The target was a DUF4267 domain-containing protein with the sequence: MKKPIDAKTHGIIDYVFGGIQLIGPSLAGLNKEARVTYQMLSAAFTGVNVLTDTPVGLKKVLSMKAHQTADITFLAGMAALTASGMIKNDKKALAFHLGLLGLSAVNYLLTDYSDNAAQKEIESEF

The starting binder was a nanobody, numbered sequentially along its chain: QVQLQESGGGLVQAGGSLRLSCAASGSISIFAAMGWYRQAPGKQREFVAISVIGFIDYAGSVKGRFTISRDNAKNTVYLQMNSLEPEDTAVYYCNVFQGLKDYWGQGTQVTVSA

In silico complex, binder last:
């Protein structure tokens, strides 16, 4: 069974999601509670990615397994946030949130979180 | 600015236990990674354990023997070290990583005698 997103690509996508969470709510004109909430999520999400042992991580102390646990936790948290007043009662926030949740879920489902010893060997040969 | 003070080091016989503490002063983000590194004489500083927003990971050499925990109310991180071996002898450093900057304590000596 082949999954198309490797550790490097997943890490790059996560930085893009971090950026969307940081800046996107302001650009979309979302309410203040939503903007602050996404900023906090961006800090947590990007922080985990910076610490993960991928080619684009900075400190490389978290395993891909620990990262996978963080990703599913973020997905569960985002799913729960859908019911919050700041999201469900604001049509722009709801649309933004569901779009981001959906893209995040696709990224999670398509990522190969397995031990990447072969990927590390390929990376070290460059 | 973040300042870190480690405590709890000392001399212990192999098989023994120690608990290290690190109190952070200053402004610590809830998103800060707090962790432990160690440096044996003549070796490079190596990763031991990290805690960030409830996610925890360990170096393979200490997994199962060391446990990191964190008290966010006190801005304090702990390292419970069980089943100590002479190879664990090192200066143990507390680390806080926030704002893309590392903050280090001055270290506490752990010596494990055979």
């Amino acid at each position: 069974m082949k999954k198309p997103i490797d550790a490097k690509t997943h890490g790059i996508i996560d930085y893009v999601f971090g950026g969307i969470q940081l800046i996107g709510p302001s650009l979309a004109g979302l309410n203040k509670e939503a903007r602050v909430t996404y900023q906090m999520l961006s800090a947590a999400f990007t922080g985990v990615n910076v610490l993960t042992d991928t080619p684009v991580g900075l400190k490389k102390v978290l395993s891909m397994k620990a990262h996978q646990t963080a990703d599913i936790t973020f997905l569960a948290g985002m799913a729960a946030l859908t019911a919050s007043g700041m999201i469900k009662n604001d049509k722009k926030a709801l649309a933004f949130h569901l779009g981001l949740l959906g893209l995040s879920a696709v990224n999670y489902l398509l990522t190969d979180y397995s031990d990447n010893a072969a990927q590390k060997e390929i990376e070290s040969e460059f | 600015q973040v300042q870190l003070q480690e405590s709890g080091g000392g001399l212990v016989q192999a098989g023994g236990s120690l608990r290290l503490s690190c109190a952070a002063s200053g402004s610590i983000s809830i998103f800060a990674a707090m962790g432990w590194y160690r440096q044996a004489p003549g070796k490079q500083r190596e990763f031991v354990a990290i805690s960030v927003i409830g996610f925890i990971d360990y170096a393979g050499s200490v997994k199962g023997r060391f446990t990191i925990s964190r008290d966010n109310a006190k801005n304090t991180v702990y390292l419970q070290m069980n089943s100590l071996e002479p190879e664990d002898t090192a200066v143990y450093y507390c680390n806080v990583f926030q704002g893309l900057k590392d903050y280090w304590g001055q270290g506490t000596q752990v010596t494990v005698s055979a």

All structures and binding effects described here were computed, and none was measured experimentally.

The first mutant carried aspartate in place of Asn95, a CDR3 residue that only grazed the target's Lys59. It ranked higher than the starting design and became the current lead. Asp95 formed a salt bridge with Lys59, which the binder's Tyr37 and Asp102 already engaged, so added negative charge beside this lysine probably accounted for the gain.

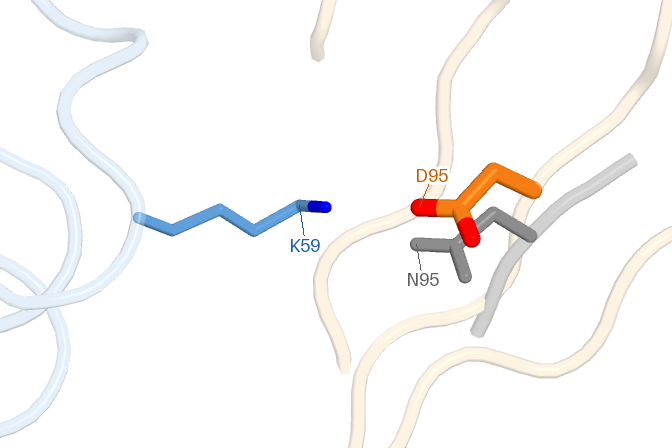
Aspartate in place of binder Asn95 beside target Lys59, with the old side chain in gray, the new one in orange and the target in blue. In every panel, a dashed line is a polar contact in that particular model; a bond that most other predictions lack is treated as absent in the text.

Leucine was next tried in place of Ile50, which lay in CDR2 against the target's Val61. This mutant was far less likely to bind, by the model, and was discarded. No reliable pose emerged, so contacts could not explain the loss, although the similar size and hydrophobicity of the two residues suggested that isoleucine's branching mattered.

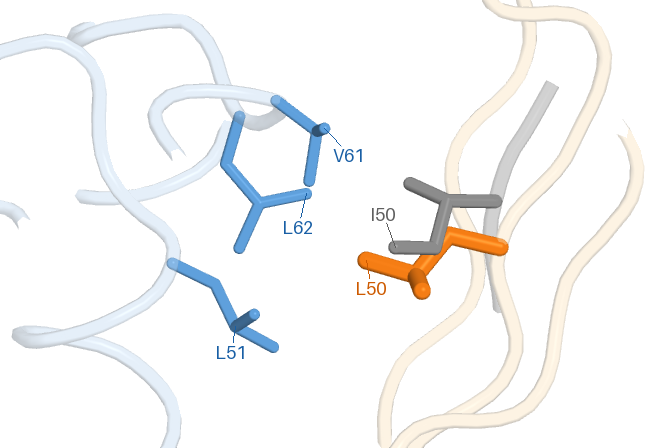
Leucine in place of binder Ile50, with target Leu51, Val61 and Leu62.

Also in CDR2, leucine was introduced in place of Phe55, whose ring rested on the target's Thr69, Ala70 and Thr73. The mutant came out far ahead in the prediction and became the current lead. Leu55 gave up Thr73, kept Thr69 and Ala70, and reached the target's Val48, Leu62 and Ala66, while the binder's Tyr37 gained contact with target Val61. The smaller aliphatic side chain apparently settled among these nonpolar residues better than a flat ring could.

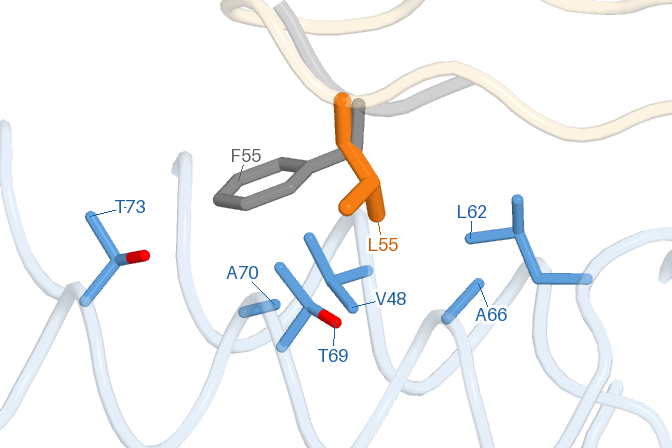
Leucine in place of binder Phe55, with target Val48, Leu62, Ala66, Thr69, Ala70 and Thr73.

The following mutant had proline in place of Phe97, a CDR3 residue in contact with the target's Val50, Leu51 and Lys59. The substitution was computed to be strongly unfavorable and was dropped. The complex could not be modelled with confidence, but proline may have both removed a broad hydrophobic surface and distorted the backbone.

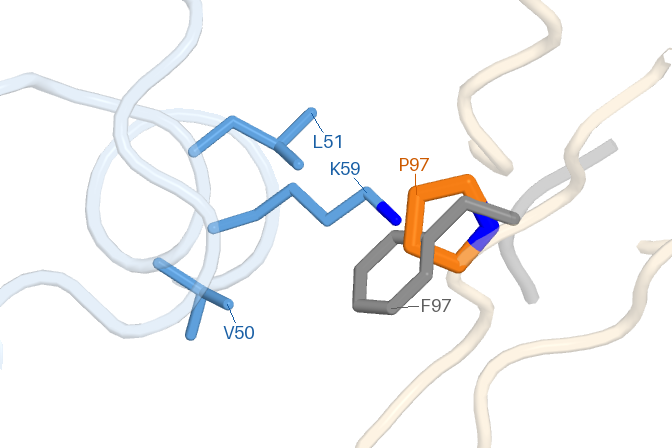
Proline in place of binder Phe97, with target Val50, Leu51 and Lys59.

Phenylalanine was then put in place of Val52, a CDR2 residue that touched Leu51 of the target. Superior by the score, this mutant became the current lead. The ring extended across the target's Gly47 and Val48 as well as Leu51, plausibly filling the hollow that a glycine leaves on a helix. The gain came even though binder Tyr37 lost contact with target Val61, and binder Leu55 with target Leu62 and Ala66.

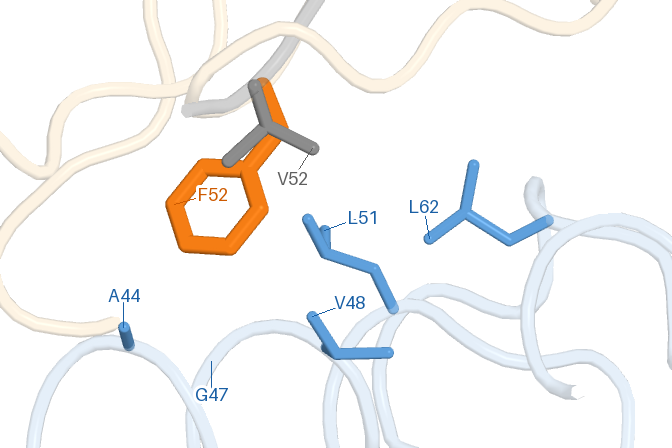
Phenylalanine in place of binder Val52, with target Ala44, Gly47, Val48, Leu51 and Leu62.

At the same position, leucine was tested in place of Phe52, which covered the target's Gly47, Val48 and Leu51. It ranked far lower, and phenylalanine stayed. Leu52 held Val48 and Leu51 but missed Gly47, and renewed contact between binder Leu55 and target Leu62 did not compensate. This supported the inference that the ring's fit over the glycine was valuable.

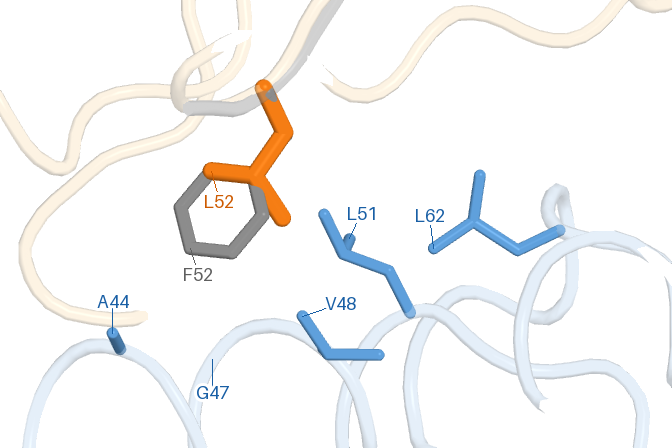
Leucine in place of binder Phe52, with target Ala44, Gly47, Val48, Leu51 and Leu62.

In CDR1, aspartate was introduced in place of Phe31, which lay against the target's Met40, Ala43 and Ala44. The mutant fell far behind the current lead in the prediction. Asp31 merely brushed Ala43, and a short, charged side chain was presumably a poor partner for this nonpolar stretch of helix.

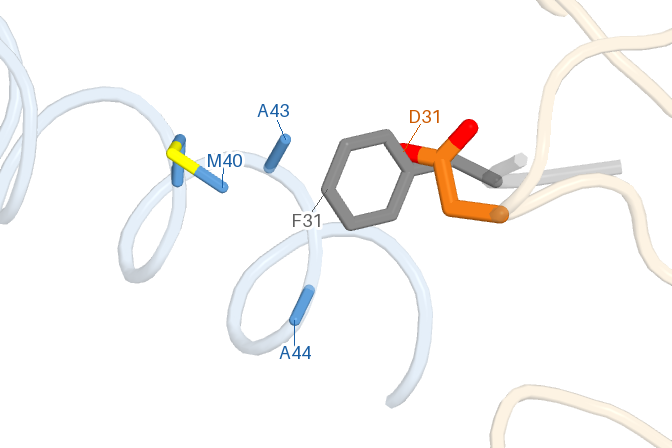
Aspartate in place of binder Phe31, with target Met40, Ala43 and Ala44.

Another mutant had serine in place of Phe31, again exchanging the ring that met target Met40, Ala43 and Ala44. By the model, it was much less likely to bind, so Phe31 was retained. Ser31 made no persistent contact with the target. Because serine is neutral, loss of hydrophobic packing seemed a better explanation of both results at this position than charge alone.

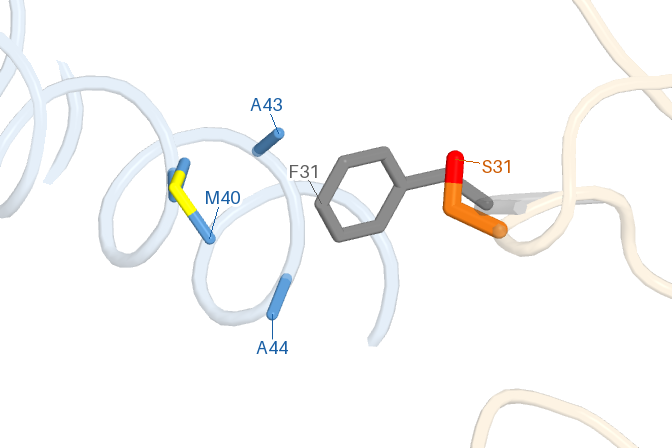
Serine in place of binder Phe31, with target Met40, Ala43 and Ala44.

Isoleucine was next placed in CDR3 in place of Asp102, a salt-bridge partner of the target's Lys59. The result was inferior by the score and was set aside. Ile102 made only glancing contact with the lysine and could not pair with its charge, which suggested that Asp102 remained useful even with Asp95 present in the binder.

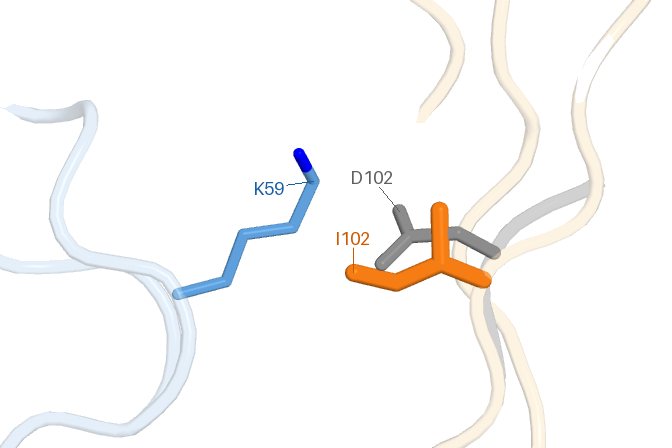
Isoleucine in place of binder Asp102, with target Lys59.

The next mutant bore tryptophan in place of Phe52, the CDR2 ring over target Gly47, Val48 and Leu51. This substitution was computed to be highly unfavorable and was not kept. Trp52 preserved those contacts and added target Ala44, but the binder's Leu55 lost its hold on Val48. The larger ring may have crowded its neighbor, so that touching more of the target did not mean fitting it better.

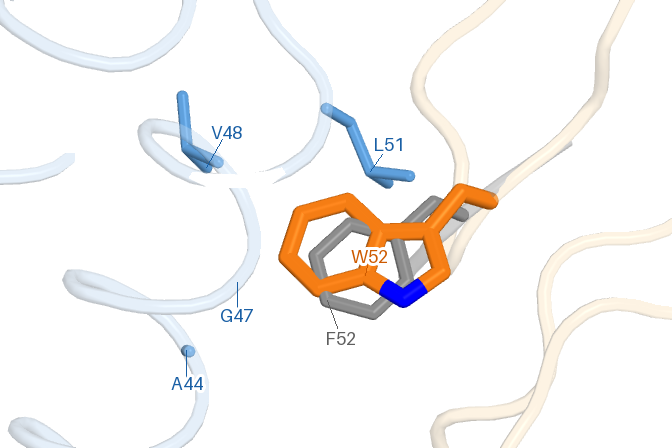
Tryptophan in place of binder Phe52, with target Ala44, Gly47, Val48 and Leu51.

Two substitutions were then combined: tyrosine in place of Phe52, which sat on target Gly47, Val48 and Leu51, and tryptophan in place of Asp95, which paired with target Lys59. The mutant ranked about level with the current lead and did not replace it. Tyr52 kept the ring's contacts and added a hydrogen bond to the backbone of target Ala44. Trp95 lay against Lys59 without a salt bridge, and binder Tyr37 lost its hydrogen bond to that lysine. A gain at one site may have offset a loss at the other, or both may have been nearly neutral.

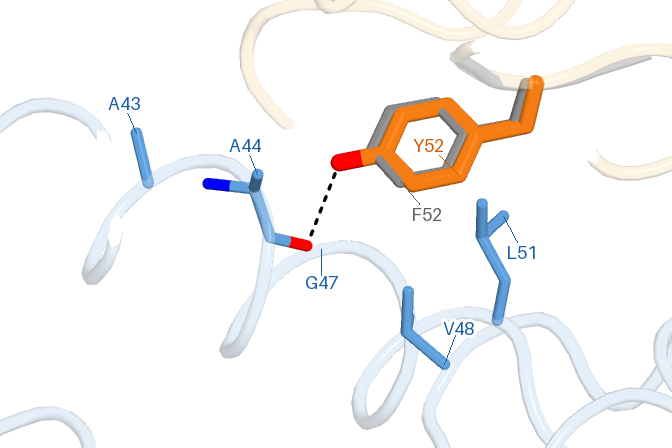
Tyrosine in place of binder Phe52, with target Ala43, Ala44, Gly47, Val48 and Leu51.

Another double mutant had valine in place of Ile53, a CDR2 contact of target Ala44, and tryptophan in place of Phe97, the CDR3 contact of target Val50, Leu51 and Lys59. It came out ahead in the prediction, and both substitutions passed into the current lead. Each new residue kept its predecessor's partners, while binder Phe52 reached Ala44 and binder Leu55 regained target Leu62 and Ala66. The interface seemed to have settled more closely, though neither substitution could be credited alone.

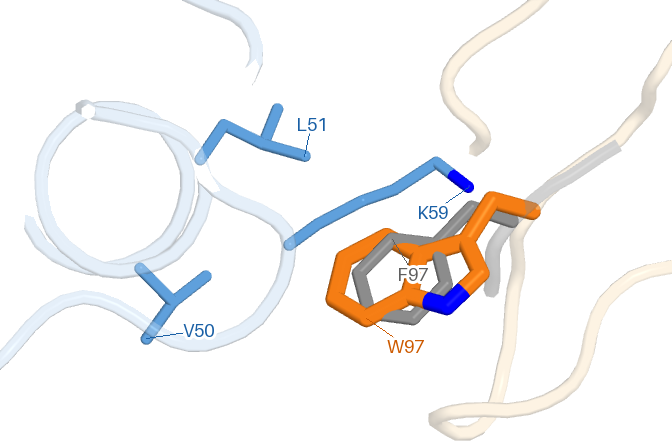
Tryptophan in place of binder Phe97, with target Val50, Leu51 and Lys59.

Asparagine in place of Leu55 was then paired with tryptophan in place of Leu100. Leu55 had nestled among the target's Val48, Leu62, Ala66, Thr69 and Ala70, whereas Leu100, in CDR3, scarcely reached target Leu58. The mutant ranked lower, and neither change was kept. Trp100 packed against target Val50 and Leu58, but Asn55 only skimmed Val48 and Ala70, and binder Ile50 shifted from target Leu51 to Leu62. A polar amide in the largely nonpolar site was the likelier cause, but the two effects were not separated.

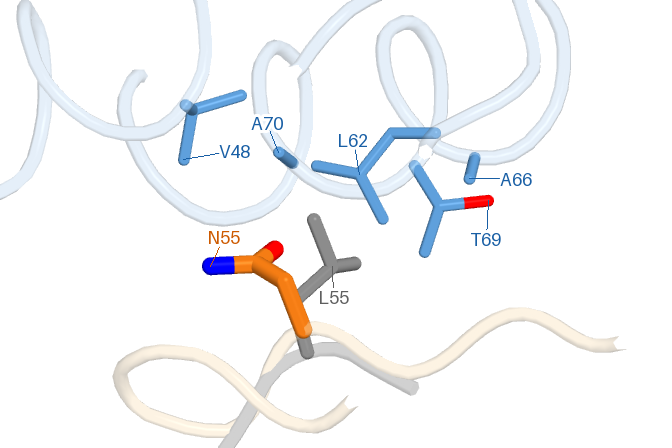
Asparagine in place of binder Leu55, with target Val48, Leu62, Ala66, Thr69 and Ala70.

Proline was tried in place of Ile56, a CDR2 residue without lasting target contact. The mutant was roughly equivalent by the score, and the current lead stood. Pro56 likewise stayed clear of the target, although binder Leu55 lost contact with target Ala70. The position probably tolerated the change because its side chain lay outside the interface.

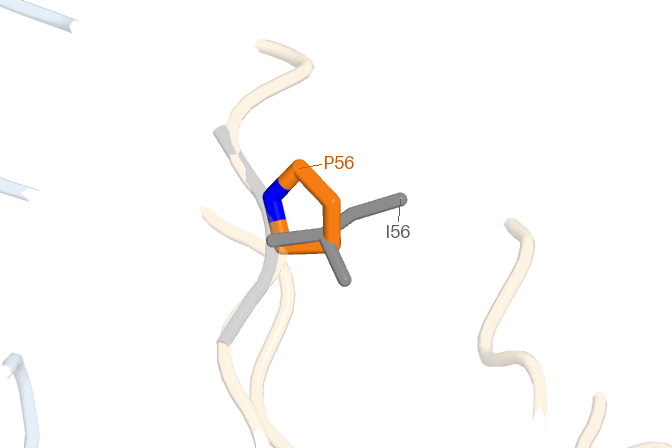
Proline in place of binder Ile56, with no target residue near enough to be drawn.

Glutamine was then introduced in place of Phe52, which by now spanned the target's Ala44, Gly47, Val48 and Leu51. Binding was far less likely, by the model, and the substitution was rejected. Gln52 retained only Gly47 and Leu51, and binder Ile50 lost Leu51. Reaching the glycine was evidently not enough, and the variants at this position together pointed to a preference for a single aromatic ring.

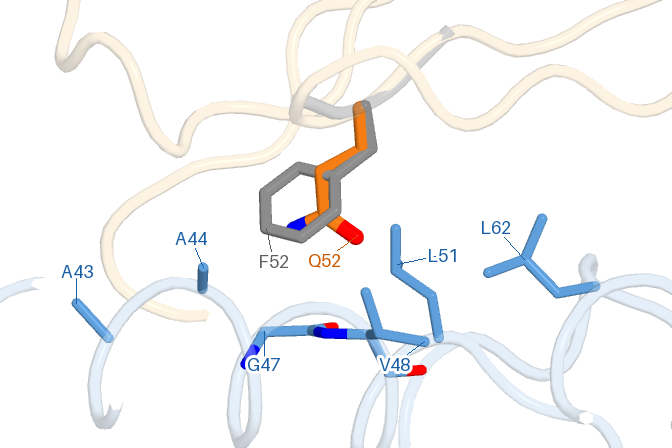
Glutamine in place of binder Phe52, with target Ala43, Ala44, Gly47, Val48, Leu51 and Leu62.

Glutamine was also tested in place of Asp57, a CDR2 residue that touched the target's Leu62 and Ala66 and hydrogen-bonded to the backbone and side chain of its Ser63. The change was computed to be unfavorable and was not adopted. Gln57 kept the hydrogen bonds and Leu62 but lost Ala66. Binder Ile50 also parted from target Leu51, and binder Leu55 from Leu62 and Ala66. The longer side chain may have held CDR2 away from the surface, although loss of the charge could also have contributed.

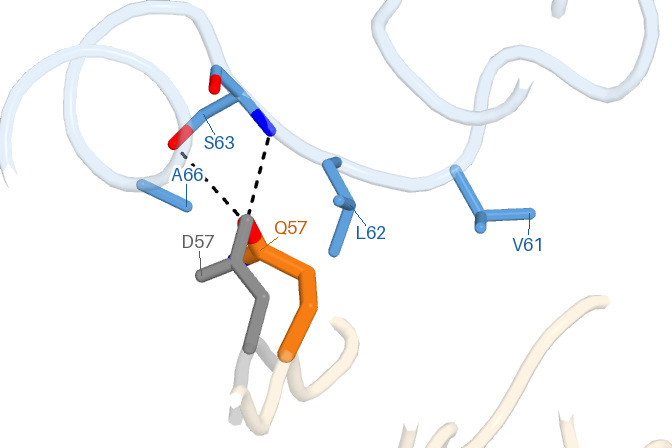
Glutamine in place of binder Asp57, with target Val61, Leu62, Ser63 and Ala66.

The best design overall carried phenylalanine in place of Val52, valine in place of Ile53, leucine in place of Phe55, aspartate in place of Asn95 and tryptophan in place of Phe97. It ranked far higher than the starting nanobody, and its interface was predicted with confidence.

Its sequence was: QVQLQESGGGLVQAGGSLRLSCAASGSISIFAAMGWYRQAPGKQREFVAISFVGLIDYAGSVKGRFTISRDNAKNTVYLQMNSLEPEDTAVYYCDVWQGLKDYWGQGTQVTVSA

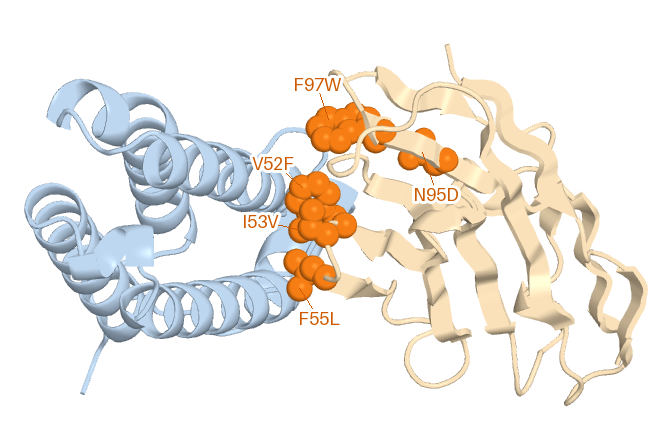
The final complex, with the target in pale blue, the binder in pale orange and the side chains that differ from the start as orange spheres.

Taken together, the predictions favored hydrophobic side chains closely sized to the target's helical surface. In the binder, these were a large nonpolar residue such as Phe31 over target Met40, Ala43 and Ala44, a single aromatic ring at position 52 over target Gly47, and leucine at position 55 among target Val48, Leu62, Ala66, Thr69 and Ala70. They also favored isoleucine at binder position 50 against target Leu51 and Val61, and an aromatic residue at position 97 against target Val50, Leu51 and Lys59, with tryptophan there doing best in combination with binder Val53. The preferred polar contacts came from the binder's Asp95, Asp102 and framework Tyr37 around target Lys59, and from its short Asp57 at target Ser63. The predictions argued against small polar residues at binder position 31, leucine at 50, aliphatic residues, glutamine or tryptophan at 52, phenylalanine and probably asparagine at 55, glutamine at 57, proline at 97, and a hydrophobic replacement for the acid at 102.